Side-Chain Substitutions in a Minibinder Directed at a Kp4 Domain-Containing Protein

The site considered here, on a killer toxin Kp4 domain-containing protein, poses a problem of mixed chemistry. Leucine and phenylalanine side chains, which gain from burial, lie beside serines, a histidine and loop backbone, which need hydrogen-bonding partners or water. A binder must cover the first kind of surface without stranding the second. All structures and binding effects described below are inferred by computation, and none has been observed experimentally.

Target sequence: MKFFTTISLFSLFMTSALAVASPAPSAVAVLETSPSSPLMKRETIDCKGSSLCHFLNGDHCRQAFEEGFADSVTYYSEVRRVVIQFDLFKTYCLAMFTCENPDDYAWGKTGAELKERFRNLKTVSNCEKCGTNWFWGSCRVTLNYCSGKGCGTA

Starting minibinder, 88 residues: MEREEKQREFRRFRRELRRRFGPDNRILNQFMEHFEVLLFGDPDDPDEYPPLDDEDDYQDLLDLIRDFAELFGEDYEDLRRLFRRFFQ

The two are predicted to dock like this:
Amino acid sequence: MKFFTTISLFSLFMTSALAVASPAPSAVAVLETSPSSPLMKRETIDCKGSSLCHFLNGDHCRQAFEEGFADSVTYYSEVRRVVIQFDLFKTYCLAMFTCENPDDYAWGKTGAELKERFRNLKTVSNCEKCGTNWFWGSCRVTLNYCSGKGCGTA
Amino acid sequence: MEREEKQREFRRFRRELRRRFGPDNRILNQFMEHFEVLLFGDPDDPDEYPPLDDEDDYQDLLDLIRDFAELFGEDYEDLRRLFRRFFQ
Repeated sequence: MKFFTTISLFSLFMTSALAVASPAPSAVAVLETSPSSPLMKRETIDCKGSSLCHFLNGDHCRQAFEEGFADSVTYYSEVRRVVIQFDLFKTYCLAMFTCENPDDYAWGKTGAELKERFRNLKTVSNCEKCGTNWFWGSCRVTLNYCSGKGCGTA
Repeated sequence: MEREEKQREFRRFRRELRRRFGPDNRILNQFMEHFEVLLFGDPDDPDEYPPLDDEDDYQDLLDLIRDFAELFGEDYEDLRRLFRRFFQ
């Protein structure tokens, strides 16, 4: 009977070890021996967006990610946060975290890390309002204009 | 439609709307500013904020027209028909 309790604990540790062993060390080591596999860049930034980004207030875009993400929370799926820039025409700044490859969500990203990627739009590339930061794998953070249903929060 | 011709048509259209709703109509002037930027891109950052050329920008245009129709008590489909000439 004492041996069954020990086996249950090993199952839990095996699950954790599988998650850690799968994605990072072996893939990186294999890629470094291949001449056709470039090193992954730290981040790639552009300042592109909708033409209606012209009307956004950069402070509202900053508010969307600074208040929309929590530093200690880890995000494992797409997240969209908006701030309404009130006017007669409802204008919204969208702050979005997303990955094109769903497997890239598996490591999660903390709100603190995501906010730093959003801040780098301004601090690294001088994006005034809109832009995208592509980082690790297929993931990005994006600031852009959206309208009501186009925000994807409903 | 060529950019220069589109600009002439836009200015004529704006003049007609200002005649209809009043030249000092703040709501109309804001709408026309948004519509101008959608058609021609951001004059300050045209490479980063280009003119309407994808599905998301088209949806933003439709939402602006819908907001206009609601604010001015106009028929959405009639307005959408008037704007159709600018995005084909």

The starting design meets the target with its second and third helices and the loop between them. Each step makes two substitutions in the current lead, the best design so far, and is compared with it.

Step 1. After binder Gly41 to Lys and Asp67 to Tyr, predicted binding is much weaker. Gly41, in the loop, only grazes target Ser51, while Asp67, on the third helix, rests against target Phe89. Both replacements add bulk, but the variant cannot be placed reliably, so crowding is only a conjecture.

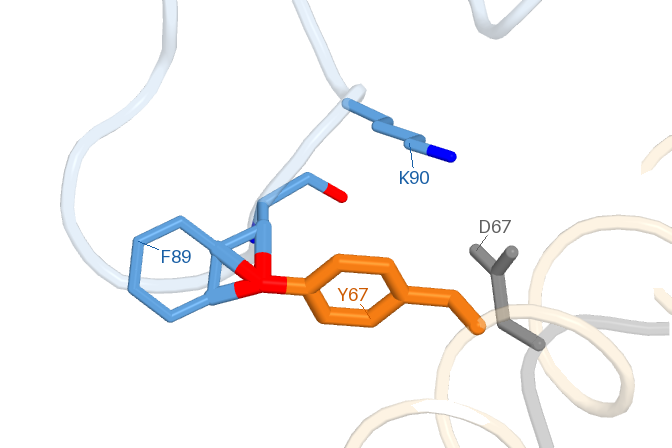
Asp67 to Tyr beside target Phe89 and Lys90, with the old side chain gray, the new one orange and target residues blue. In every panel, a dashed line is a polar contact in that particular model; the description keeps to bonds found in a majority of the models.

Step 2. Consider His34 to Asn with Val37 to Lys, both on the second helix: the pair is predicted to help binding. Position 34 trades target Leu52 for His54 and keeps Phe55. Lys37 touches only His54, whereas valine also reached Ser51 and Phe55. Binder Phe31 and Leu38 now meet Phe55, and Leu38 also meets Ser51, which suggests that the helix reseats favorably, although binder Asp42 loses its hydrogen bond to His54. This variant becomes the current lead.

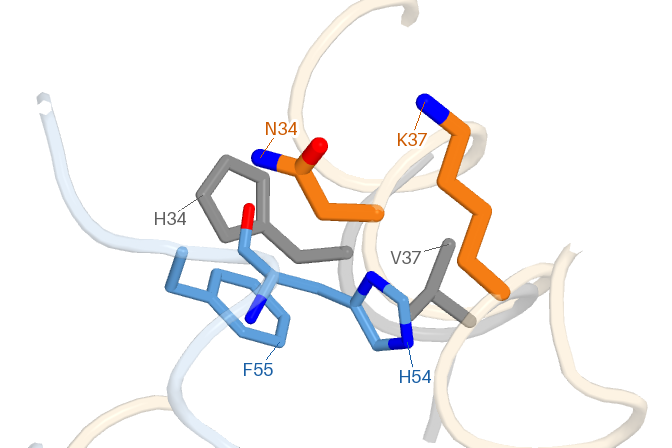
His34 to Asn and Val37 to Lys near target His54 and Phe55, with the old binder superposed on the new pose.

Step 3. For Lys37 to Tyr with Glu70 to Asp, binding is expected to fall. Tyrosine lies against target His54 as lysine did, and position 70, on the third helix, has no persistent contact in either form. Binder Leu38 loses target Ser51, perhaps because the rigid ring shifts the helix.

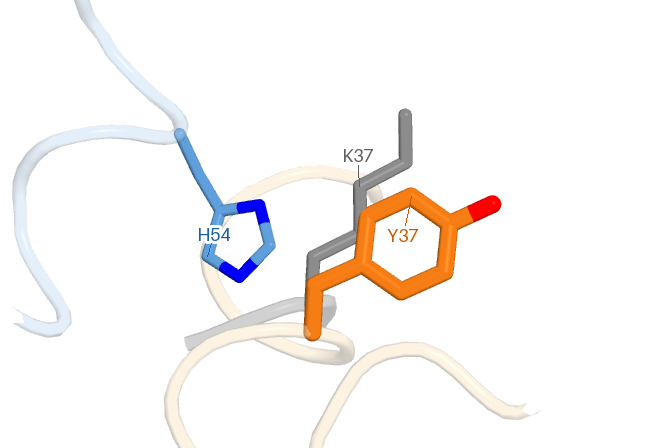
Lys37 to Tyr beside target His54.

Step 4. Ile27 to Thr and Asp57 to Glu are expected to leave affinity about intact. On the second helix, Thr27 keeps the contact with target Phe89 and adds Leu88. On the third, the longer Glu57 hydrogen-bonds to target Ser51 as well as Ser50. The extra contacts bring no evident benefit, and neither substitution is retained.

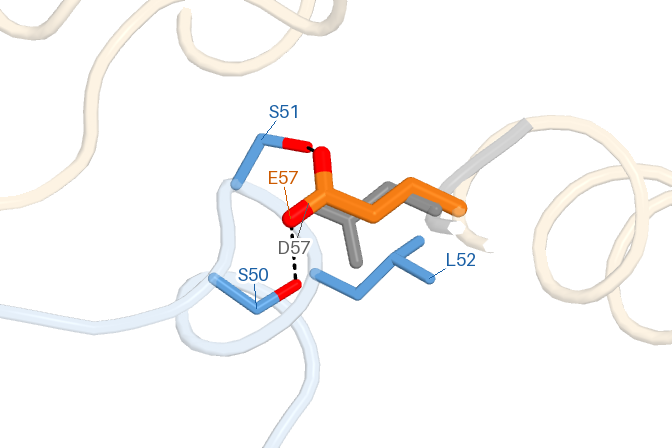
Asp57 to Glu near target Ser50, Ser51 and Leu52.

Step 5. Introduced together, Lys37 to Glu and Tyr49 to Lys give a predicted affinity that is severely compromised. Tyr49, in the binder loop, touches target Lys48, Gly49, Cys53, His54 and Cys130, and hydrogen-bonds to the Cys130 backbone. No dependable complex emerges for the variant. Loss of that broad ring is a plausible cause, though the charge reversal beside His54 may contribute.

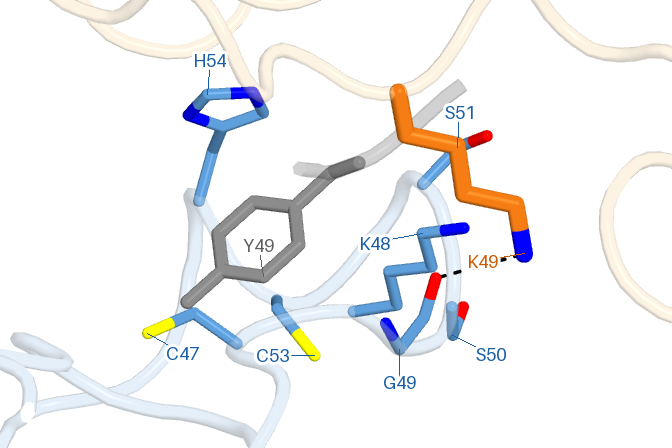
Tyr49 to Lys beside target Cys47 to Ser51, Cys53 and His54.

Step 6. The computed verdict on Leu38 to His with Asp47 to Gln is a probable large loss of affinity. Leu38, on the second helix, covers target Ser51, Leu52 and Phe55, whereas loop residue Asp47 has no lasting contact. The variant's placement is uncertain, but a polar ring may fit poorly against that largely nonpolar patch.

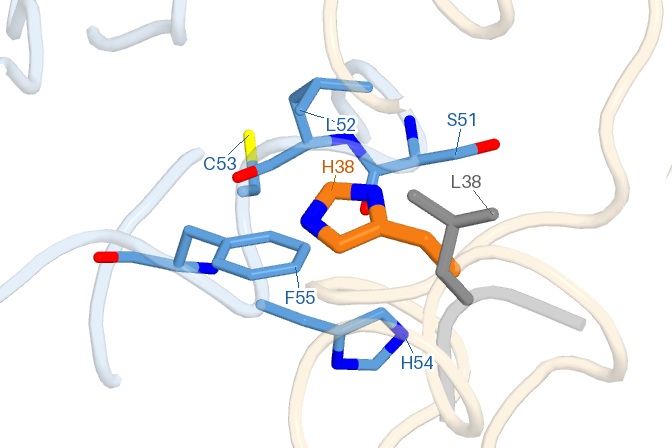
Leu38 to His near target Ser51 to Phe55, with the variant superposed on the earlier pose.

Step 7. Modelled binding after Leu64 to Gln and Asp67 to Gln, both on the third helix, is weaker. Gln64 stays against target Phe55 and adds a hydrogen bond to Tyr145. Gln67 keeps the bond to the target's Lys90 backbone and reaches Phe89, which binder Leu71 no longer touches. The new hydrogen bond may not repay the loss of hydrocarbon beside these rings.

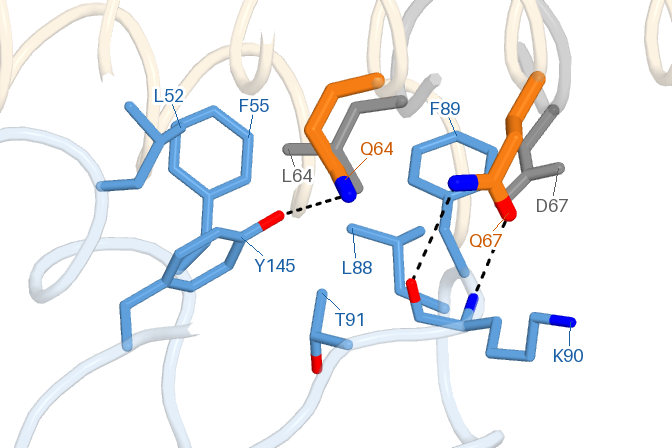
Leu64 to Gln and Asp67 to Gln near target Phe55, Phe89, Lys90 and Tyr145.

Step 8. Take next Leu64 to Tyr with Leu71 to Phe, which is predicted to hurt binding. Tyr64 spans target Phe55 and Phe89, and Phe71 keeps the Phe89 contact. However, binder Phe31 loses both rings and Asp67 loses its bond to the Lys90 backbone. The larger side chains appear to displace their neighbors.

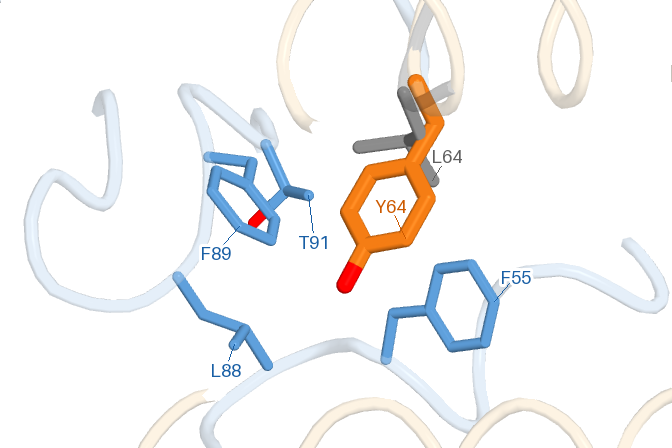
Leu64 to Tyr near target Phe55 and Phe89, with the old binder superposed on the new pose.

Step 9. With Leu38 to Glu and Glu48 to Lys, binding is expected to fall sharply. Glu38 hydrogen-bonds to target Ser51 but gives up Leu52 and Phe55, while loop position 48 still touches target Cys47. Although binder Leu61 gains Phe55, a carboxylate beside this patch is probably costly to desolvate.

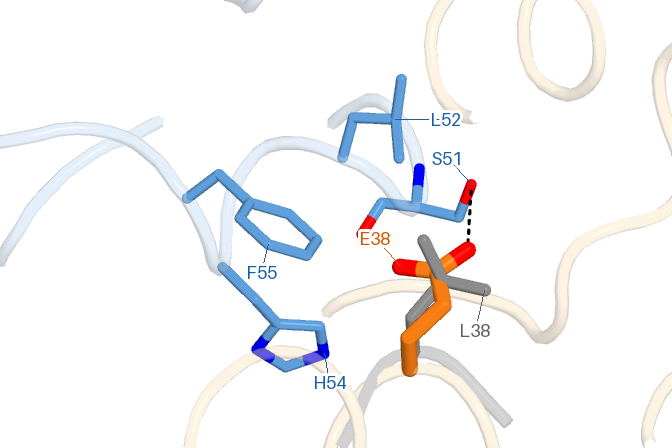
Leu38 to Glu near target Ser51, Leu52, His54 and Phe55.

Step 10. Phe35 to Asn and Glu70 to Phe are expected to lower affinity greatly. Phe35, on the second helix, only brushes target Phe55, and Glu70 makes no regular contact. The variant has no trustworthy binding mode, which these sparse contacts do not explain. Phe35 may help hold the binder's own helices together.

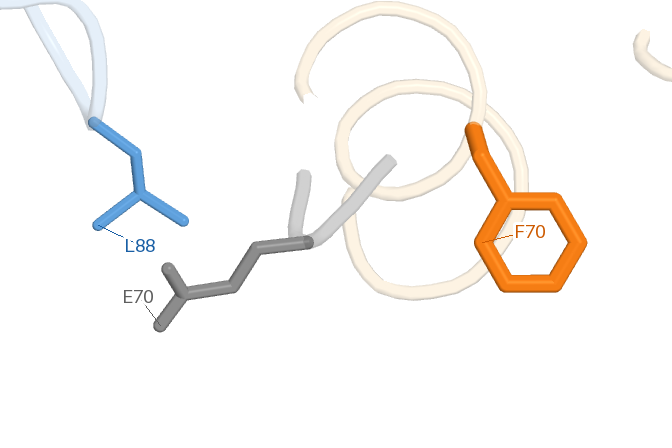
Glu70 to Phe near target Leu88, with the variant superposed on the earlier pose.

Step 11. Placed in the binder, Ile27 to Glu and Asn34 to Phe leave computed affinity badly compromised. Ile27 lies against target Phe89, and Asn34 against His54 and Phe55. The new complex is too uncertain to inspect, so either a charge beside Phe89 or excess bulk at position 34 could be responsible.

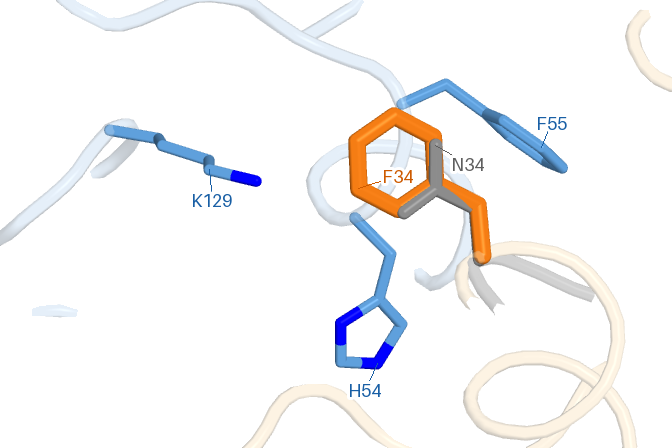
Asn34 to Phe near target His54, Phe55 and Lys129.

Step 12. For Asn34 to Ile with Glu48 to Arg, the prediction is a probable gain in affinity. Ile34 offers target His54 and Phe55 a hydrocarbon surface in place of an amide, which should suit their rings. Arg48 keeps Cys47 and adds a backbone-to-backbone hydrogen bond with target Gly49, and binder Leu64 gains Phe89. The credit cannot be apportioned, and both substitutions enter the current lead.

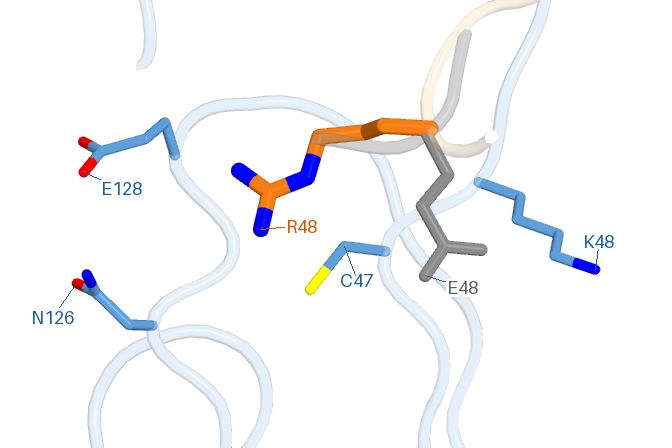
Glu48 to Arg near target Cys47, Lys48, Asn126 and Glu128.

Step 13. Predicted binding after Phe31 to Ser and Leu38 to Thr is stronger. Phe31 touched target Phe55 and Phe89, whereas Ser31 scarcely reaches Phe89. Thr38 keeps Ser51 and exchanges target Leu52 for Phe55. Binder Phe35 now engages both phenylalanines, and binder Leu52 meets Ser51, so the smaller residues seem to let others settle closer. This variant becomes the current lead.

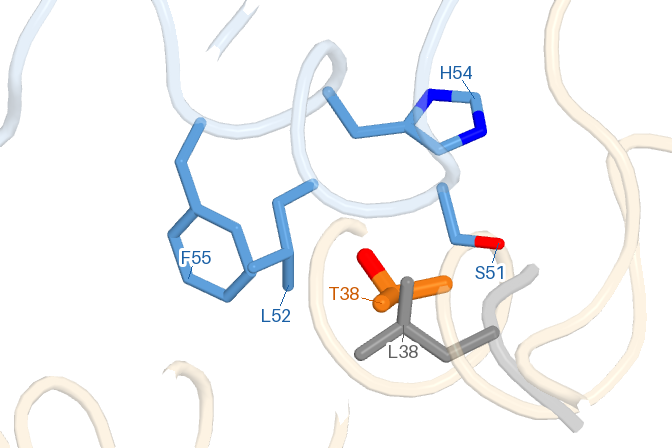
Leu38 to Thr near target Ser51, Leu52, His54 and Phe55.

Step 14. Consider Arg48 to Phe with Asp67 to Met: the pair is predicted to hurt binding greatly. Arg48 touches target Cys47 and bonds through its backbone to Gly49, while Asp67 touches Phe89 and bonds to the Lys90 backbone. The variant finds no credible position. Nonpolar side chains may be ill suited to these polar margins.

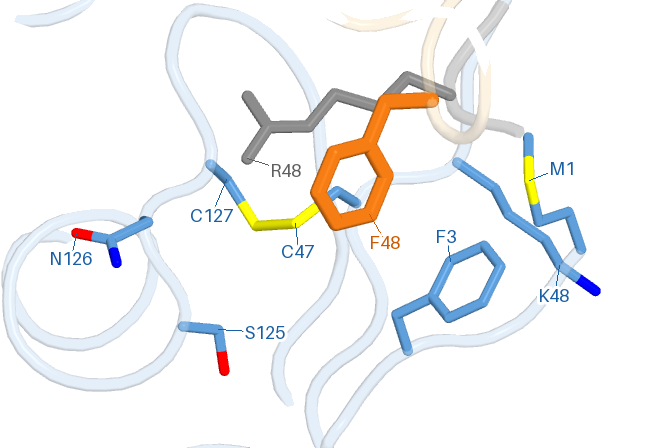
Arg48 to Phe near target Cys47, Lys48 and Ser125 to Cys127.

Step 15. For Ile34 to Ala with Leu71 to Ser, binding is expected to hold about level. Alanine still reaches target His54 and Phe55, and position 71 only skims Leu88 before and after. Binder Thr38 gains a hydrogen bond to the Ser51 backbone and Phe72 gains Leu88, while Pro51 loses its backbone bond to target Ser51. These changes may offset one another, and the current lead stands.

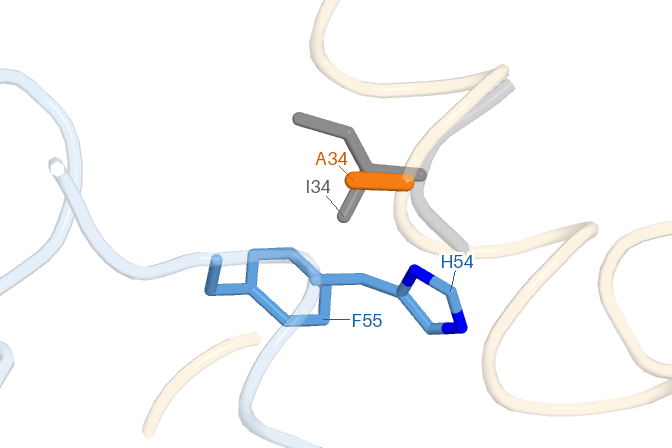
Ile34 to Ala beside target His54 and Phe55.

Step 16. Ser31 to Glu and Pro51 to Ala in the binder are expected to lower affinity markedly. Ser31 sits at the edge of target Phe89, and the backbone of loop residue Pro51 bonds to target Ser51. With no convincing complex to examine, a charge near the ring and a loosened loop both remain possible causes.

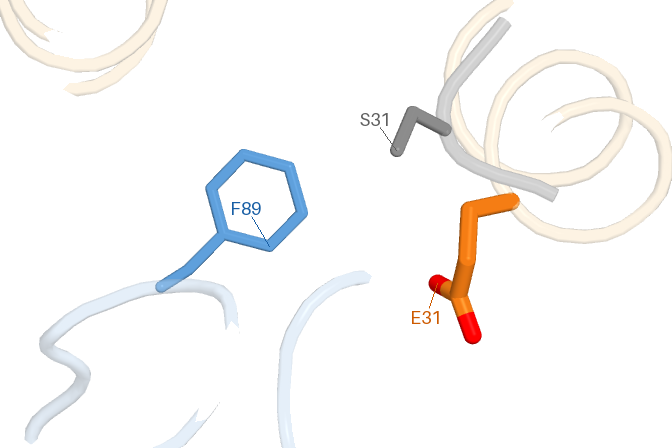
Ser31 to Glu near target Phe89, with the variant superposed on the earlier pose.

The best design overall is that of step 13, which carries Ser31, Ile34, Lys37, Thr38 and Arg48. Its interface is modelled with confidence, and its predicted binding is far better than that of the starting design.

Final sequence: MEREEKQREFRRFRRELRRRFGPDNRILNQSMEIFEKTLFGDPDDPDRYPPLDDEDDYQDLLDLIRDFAELFGEDYEDLRRLFRRFFQ

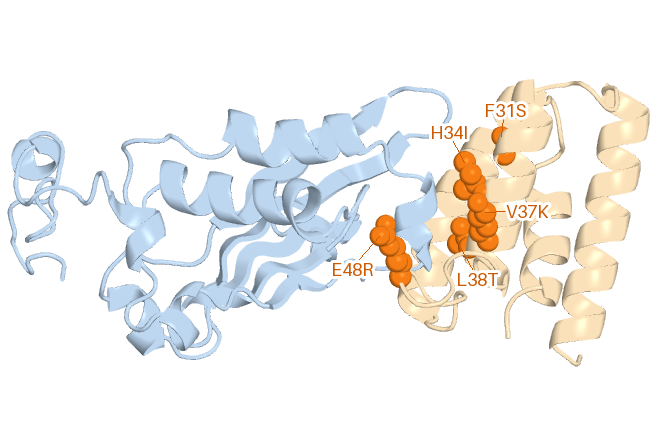
The final complex, with the target pale blue, the binder pale orange and side chains that differ from the start as orange spheres.

Because every step pairs two substitutions, the preferences at single positions remain inferences. The predictions favor nonpolar cover for target Phe55 and Phe89, supplied by binder Phe35, Leu61 and Leu64, with Ile27 against Leu88. Beside target His54 and Phe55, they favor isoleucine or alanine at position 34, together with lysine at 37 and compact residues at 31 and 38. Along the target's Cys47 to Ser51 stretch, they favor Arg48, the ring of Tyr49 reaching Cys130, and backbone hydrogen bonds from binder Pro50, Pro51 and Leu52 to Ser51. Binder Asp60 and Asp67 provide polar anchors to target Ser147 and the Lys90 backbone. The predictions disfavor designs with glutamate at 27, 31, 37 or 38, added aromatic bulk at 34, 37, 38 or 64, or nonpolar residues at 48 and 67, and an extra hydrogen bond does not appear to compensate for lost nonpolar cover.